Side-chain changes in a minibinder designed against a bacterial DUF469 family protein

The target is a bacterial protein of the DUF469 family, possibly a single domain of it, with the sequence: MNKRLRKKKRVGEFKELGFELRADLQPGLTESAVDALVDRLIDVVEARQLAFGGGGGGDDKLEGFVQRARRGSATEDDRAALAAFFERDESVVRHEIGALRDAWYGW

The site comprises a glycine-rich strand, the neighboring sheet and loops, and an acidic helix. The 70-residue binder starts from the sequence: MRTIIVIEDGKTREVEVPADIADFMMGLALEEKARGRLFRLGFSILGLDIVSADAEVDEENNRLVLTVRQ

Predicted complex (target, then binder):
């Protein structure tokens, strides 16, 4: 099956790994408290030149995906930094930091 | 890269974001919509920081639409 060239400029490119993150939050956080948590998370992401997209619904959970802001892969040190952030943050009850994955092959 | 729509202060703009992030966020928005919940979204890409936005999926154009909360 021919891949379309417009979609797959990835042929011959380096893998670009990222990771998922999940956090269970203290019950009953206000919207402002969740926003403040997201703001603190973004500070960590930007300090490491990463990109993040995610959020949470009304289930007291936060989910997202993290990858390098520019070309390149996230690293195990990046995963550890996010884990350390969640461990220290009082709004977070539990967290999971996903394994590095190639989003190209994960779909 | 994927193009997403960001609405802030009544202004609409197109923003290019990494495809994997856009796809992940779109999946979250669709899942929460199916459950009847409003999805709050945070986002940081290359100097564009959005701490709180409401996310919707424009299914006709297959694009994520973020309405920034003030």
């Amino acid at each position: 099956m021919n891949k379309r060239l417009r979609k797959k400029k990835r042929v011959g490119e380096f893998k670009e790994l990222g990771f998922e993150l999940r956090a269970d939050l203290q019950p009953g956080l206000t919207e402002s408290a969740v926003d403040a948590l997201v703001d603190r998370l973004i500070d960590v992401v930007e300090a490491r030149q990463l990109a993040f997209g995610g959020g949470g619904g009304g289930d007291d959970k936060l989910e997202g995906f993290v990858q390098r802001a520019r070309r390149g892969s996230a690293t195990e040190d990046d995963r550890a930094a996010l884990a350390a952030f969640f461990e220290r943050d009082e709004s977070v009850v539990r967290h999971e930091i996903g394994a590095l994955r190639d989003a190209w092959y994960g779909w | 890269m994927r193009t997403i729509i960001v609405i802030e202060d009544g202004k609409t703009r197109e923003v290019e974001v990494p495809a994997d992030i856009a796809d992940f966020m779109m999946g979250l928005a669709l899942e929460e919509k199916a459950r009847g919940r409003l999805f709050r979204l945070g986002f940081s890409i290359l100097g564009l920081d959005i701490v709180s936005a409401d996310a919707e999926v424009d299914e006709e154009n297959n694009r994520l639409v973020l309405t920034v909360r003030q």

In the starting model, the binder's third strand pairs with the glycine-rich strand, with backbone hydrogen bonds from binder R40, G42 and S44 to target G56, G54 and F52. The binder's first helix lies across the target sheet around F65 and Q67, and its fourth strand and the following loop face the acidic helix. All structures and binding effects described here are inferred by computation, and none is measured. Each design makes one change to the baseline, meaning the best design so far.

The first design changes D to R at position 49, in the binder's fourth strand, and is predicted to strengthen binding. The aspartate touches target I42 but holds a negative charge close to target E46. Arginine keeps the I42 contact, forms salt bridges with target D39, D43 and E46, and hydrogen-bonds to the D39 backbone. Turning repulsion into attraction probably explains the gain, and R49 enters the baseline.

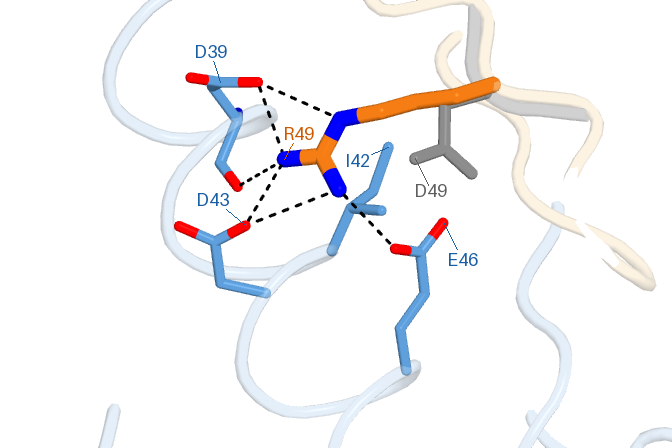
D to R at binder position 49, with the old side chain in gray, the new one in orange, and target D39, I42, D43 and E46 in blue. Throughout, dashed lines are the polar contacts of just the one model drawn; the text counts only contacts that most of the models share.

Changing D to A at position 20, in the binder's first helix, is expected to help. In the baseline the aspartate rests against target F65, whereas alanine touches both F65 and A103. A small, helix-favoring side chain plausibly suits these nonpolar neighbors better than a carboxylate, which prefers to stay hydrated. A20 is carried forward.

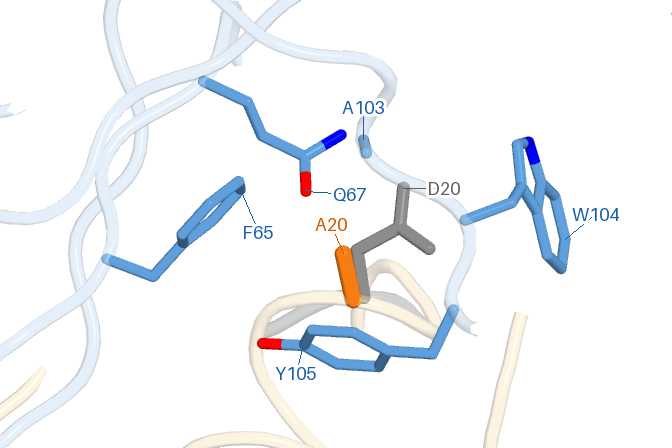
D to A at binder position 20, shown with target F65, Q67 and A103.

For P to S at position 18, in the loop leading into that helix, the predicted effect is negative. Proline lies against target Q67, while serine hydrogen-bonds to it and touches target W104. Binder M1 and A20 also gain contacts, but binder I21 loses target A51 and F52. Removing the rigid ring may let the start of the helix shift away from a better position. The baseline keeps P18.

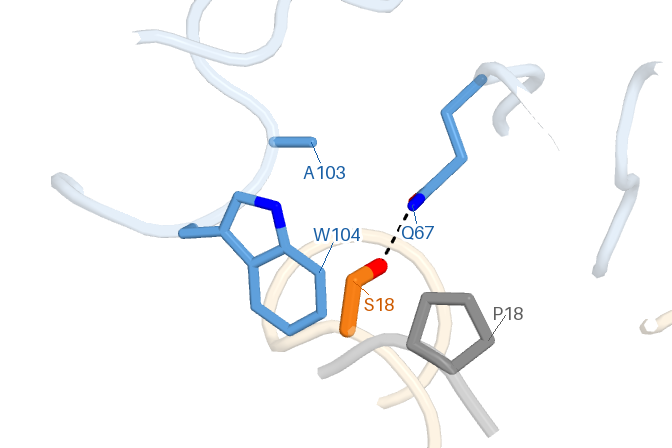
P to S at binder position 18, near target Q67, A103 and W104.

With S to N at position 44, in the binder's third strand, predicted binding is essentially unchanged. Both residues touch target I42 and E46 and pair through the backbone with target F52. The serine's hydrogen bond to E46 disappears, which suggests that this bond contributes little on balance. S44 stays.

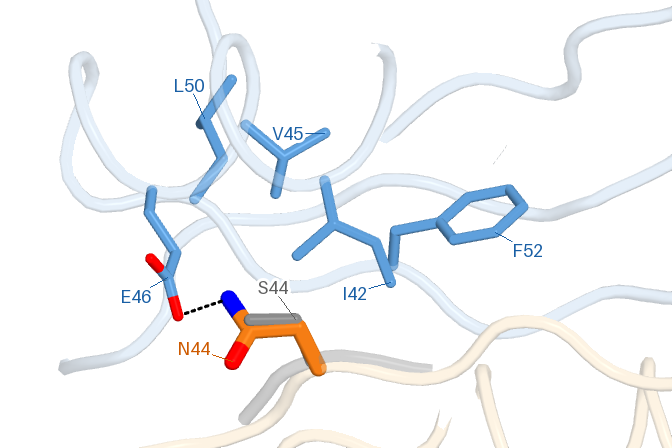
S to N at binder position 44, with target I42, E46 and F52.

The change of A to L at position 20 is predicted to weaken binding. Leucine meets the same target residues as alanine, F65 and A103, and binder I45 gains a contact with target A51. These contacts do not explain the loss, although alanine's advantage over both aspartate and leucine suggests that space here is limited. A20 is retained.

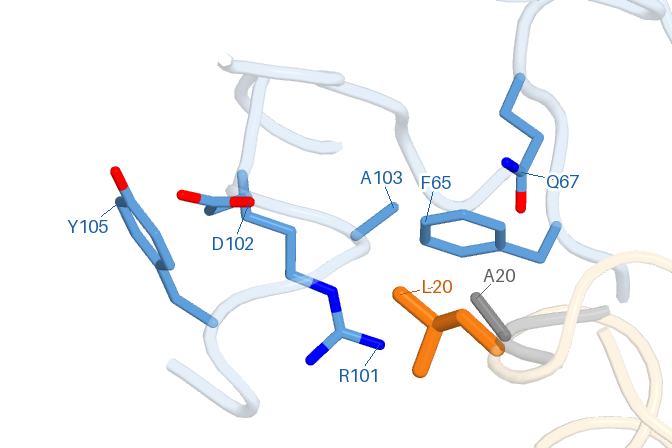
A to L at binder position 20, beside target F65, R101 and A103.

Changing M to H at position 25, in the binder's first helix, is predicted to be strongly deleterious. Methionine lies over target G53. Histidine touches target G53 and G54 and hydrogen-bonds to their backbone, while binder L28 loses contact with G54. Glycines leave a flat surface that a flexible, nonpolar chain can cover, and burying a rigid polar ring there probably costs more than the new bonds return. The baseline keeps M25.

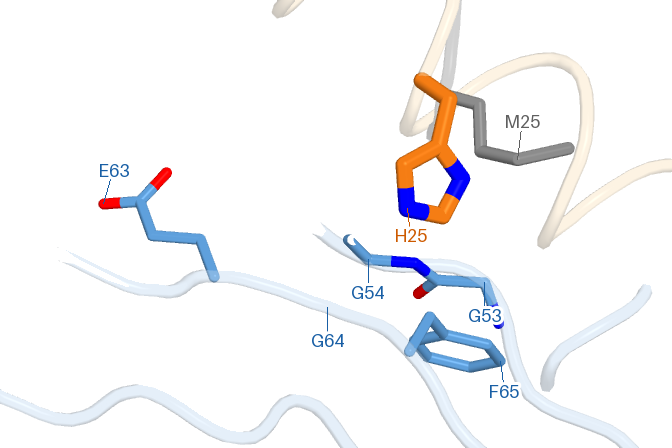
M to H at binder position 25, with target G53, G54 and F65.

A change of I to E at position 21, one turn earlier, is expected to hurt. Isoleucine sits against target A51, F52 and Q67. Glutamate exchanges A51 for target F65 and hydrogen-bonds to the backbone of target G53, while binder F24 loses target E63. The likely penalty is a charge placed in a largely nonpolar patch without a countercharge. The change is not kept.

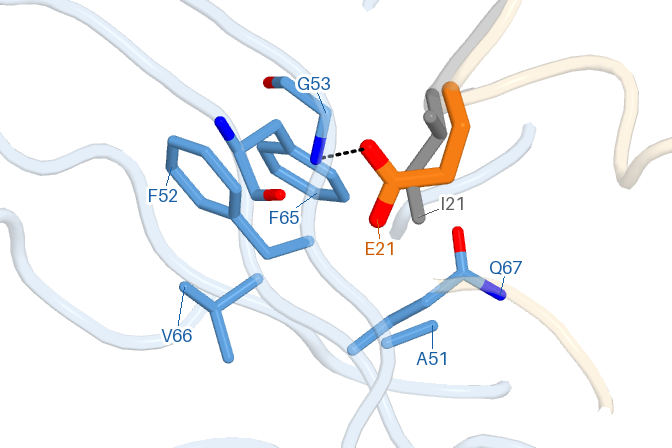
I to E at binder position 21, among target A51, F52, G53, F65 and Q67.

For I to V at position 21, predicted binding is reduced. Valine still touches target Q67 and makes a backbone hydrogen bond to it, but no longer reaches target A51 or F52. Binder L28 also loses target G54. Nonpolar character alone appears insufficient, since the position seems to need the reach of isoleucine as well. I21 remains.

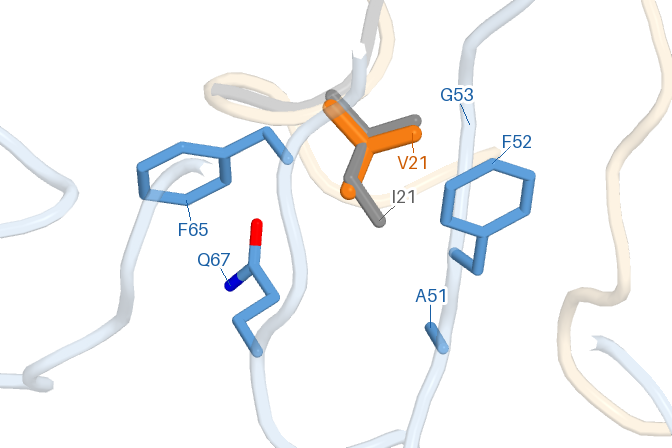
I to V at binder position 21, with target A51, F52 and Q67.

The design with E to Y at position 32, farther along the first helix, has a positive predicted effect. Glutamate touches only target G57, in a loop that also carries the acidic D59. Tyrosine spreads over target G56, G57 and D59 and hydrogen-bonds to D59. Binder R37 trades its salt bridge with D59 for a hydrogen bond to the G57 backbone. A flat, uncharged ring probably suits this exposed backbone, and Y32 joins the baseline.

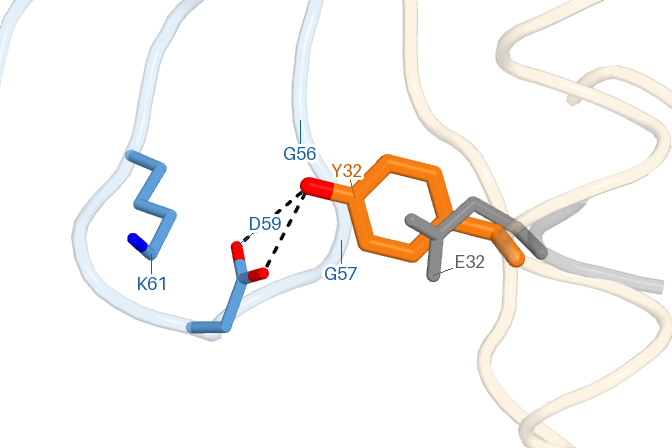
E to Y at binder position 32, alongside target G56, G57, D59 and K61.

Changing S to R at position 52, in a binder loop facing the acidic helix, is predicted to weaken binding. Serine hydrogen-bonds to target D35. Arginine touches D35 without that bond and forms a salt bridge with target E31, while binder R69 loses its own bridge to the same residue. The added charge thus seems only to displace an existing partner. S52 is retained.

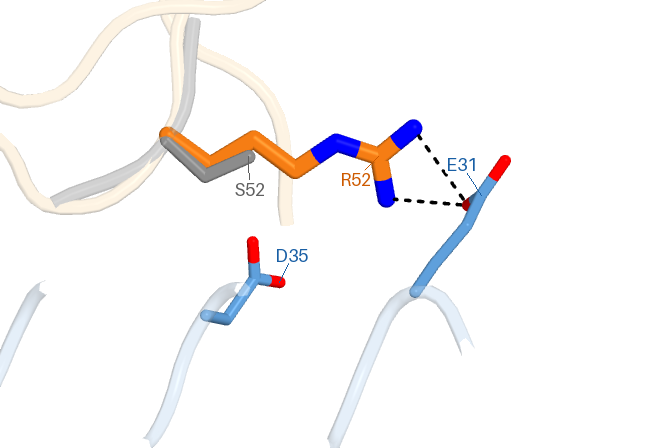
S to R at binder position 52, with target E31 and D35.

The change of Y to R at position 32 is predicted to be deleterious. Arginine forms salt bridges with target D59 and E63, but gives up the tyrosine's contacts with target G56 and G57, and binder R37 loses its hydrogen bond to G57. Since tyrosine outperforms residues of either charge, covering this stretch appears to matter more than pairing charges. Y32 stays.

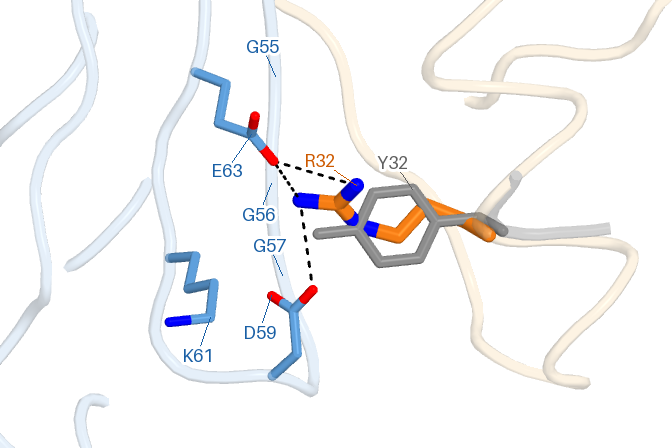
Y to R at binder position 32, near target G56, G57, D59 and E63.

At position 18, P to Y is predicted to be neutral. Tyrosine keeps the proline's contact with target Q67, extends to target A51 and A69, and hydrogen-bonds to the A69 backbone. Binder L46, however, loses target A69 and R70, so the gains and losses may cancel. The baseline continues with P18.

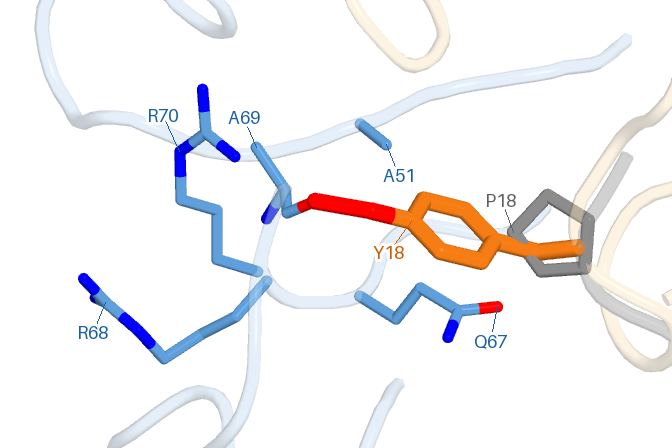
P to Y at binder position 18, with target A51, Q67, A69 and R70.

With F to I at position 43, in the binder's third strand, predicted binding is improved. Phenylalanine only grazes target I42, F52 and G53. Isoleucine settles against G53, and binder I45 gains a contact with target A51. A compact, beta-branched residue favors strand geometry and may let the paired strands fit more closely. I43 is carried forward.

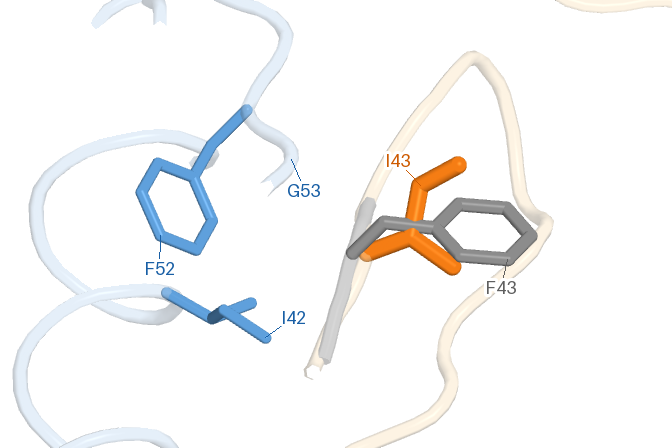
F to I at binder position 43, beside target I42, F52 and G53.

Changing I to W at position 43 is expected to hurt. Tryptophan gives up the close contact with target G53 and, like phenylalanine, only skims the target. Some contacts appear elsewhere, but binder F24, L46 and V51 lose target E63, A69 and V38, respectively. Both aromatic variants suggest that a bulky ring fits poorly here. The baseline keeps I43.

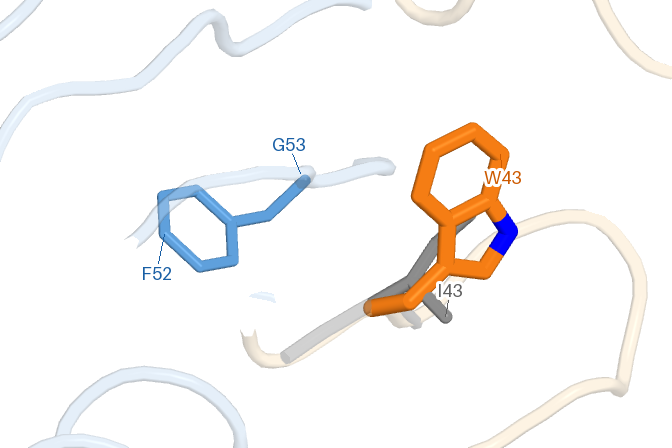
I to W at binder position 43, with target F52 and G53.

The change of F to H at position 24, in the binder's first helix, leaves predicted binding about the same. Histidine keeps the contacts with target E20, G64 and F65 but loses those with target E63 and W107, and a few neighboring contacts shift. The smaller ring apparently covers enough of this surface to serve as well. F24 remains.

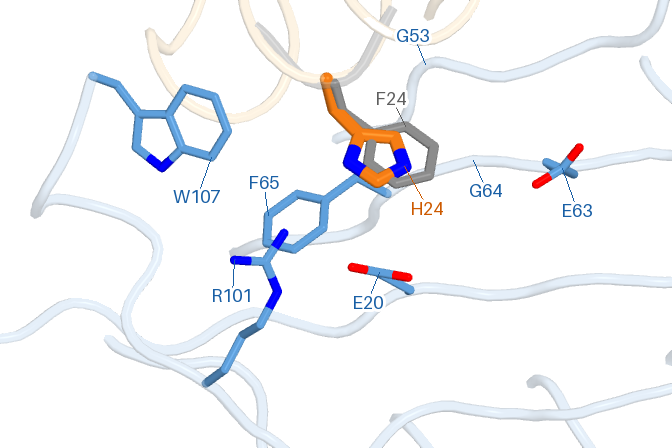
F to H at binder position 24, among target E20, E63, G64, F65 and W107.

For V to N at position 51, in the loop after the binder's fourth strand, the predicted effect is negligible. Valine rests against target D35, V38 and D39. Asparagine touches only D39 but hydrogen-bonds to it, and binder S52 gains close contact with D35. The polar bond may offset the lost nonpolar contact. V51 is retained.

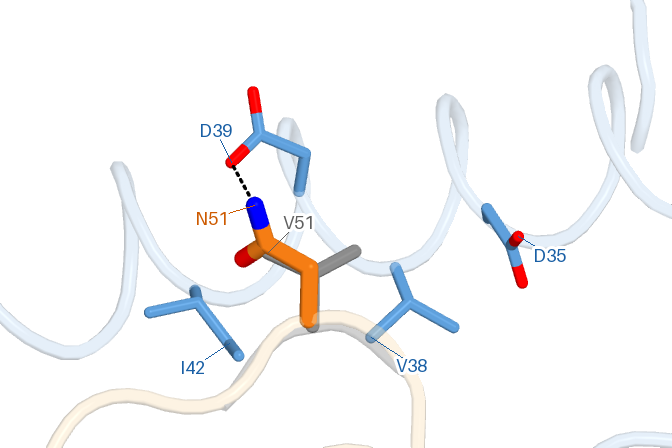
V to N at binder position 51, with target D35, V38 and D39.

Changing R to Y at position 49 is predicted to weaken binding greatly. Tyrosine still touches target I42 and hydrogen-bonds to target D39, but the salt bridges with target D39, D43 and E46 are gone. Aspartate, tyrosine and arginine all reach I42, so the positive charge is the likely source of arginine's advantage. R49 stays.

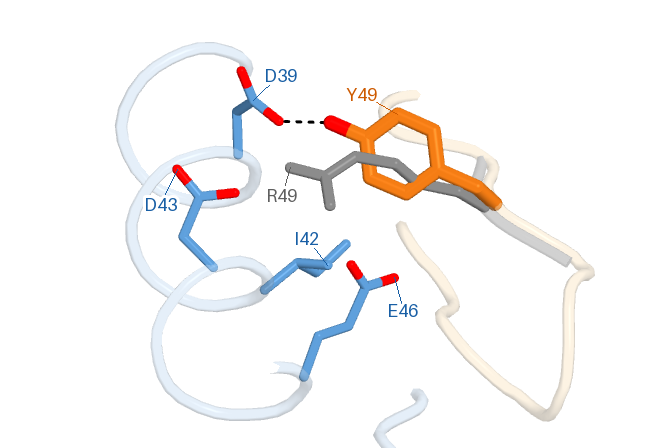
R to Y at binder position 49, alongside target D39, I42, D43 and E46.

The change of L to P at position 46, in the loop between the binder's third and fourth strands, is predicted to be beneficial. Both residues lie against target A69 and R70. Binder I45 loses target A51, and binder R49 loses its hydrogen bond to the backbone of target D39. The contacts do not account for the gain, though proline may stiffen the loop in a suitable shape. P46 enters the baseline.

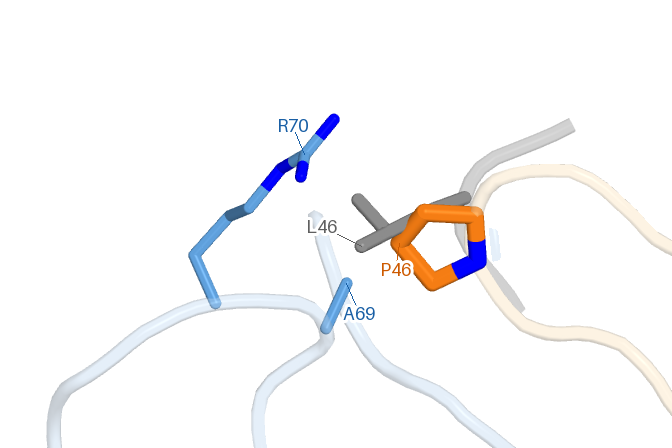
L to P at binder position 46, with target A69 and R70.

The best design overall combines A20, Y32, I43, P46 and R49. Its predicted binding is much improved over the start, and its interface is modelled with confidence. Its sequence is: MRTIIVIEDGKTREVEVPAAIADFMMGLALEYKARGRLFRLGISIPGLRIVSADAEVDEENNRLVLTVRQ

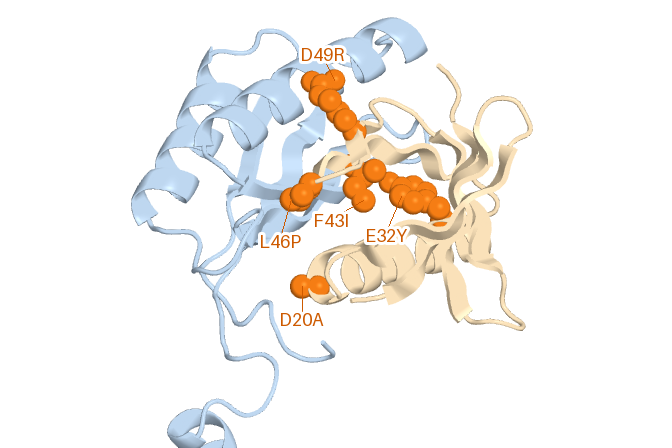
The whole final complex, with the target in pale blue, the binder in pale orange, and the side chains that differ from the start as orange spheres.

The predictions favor a binder that pairs a strand with target F52 to G56 and covers the adjoining flat surface with closely fitting side chains. On the binder, this means a small residue at position 20, the nonpolar reach of isoleucine at 21, a flexible nonpolar chain at 25 and a compact branched one at 43. Either phenylalanine or histidine serves at 24. Tyrosine is preferred at 32, over the target's glycine-rich loop, and proline at 46. Against the acidic helix, the predictions favor arginine at binder position 49, within reach of target D39, D43 and E46, while binder R40 and R69 provide further modelled salt bridges.

The largest predicted losses come from removing the positive charge at binder position 49 and from placing a polar ring at 25. The predictions also disfavor serine at 18, larger residues at 20, a shorter or acidic residue at 21, a charged residue at 32, aromatic bulk at 43 and a competing arginine at 52. Overall, they favor preserving close coverage of the target's sheet and glycines over adding hydrogen bonds or salt bridges at its expense.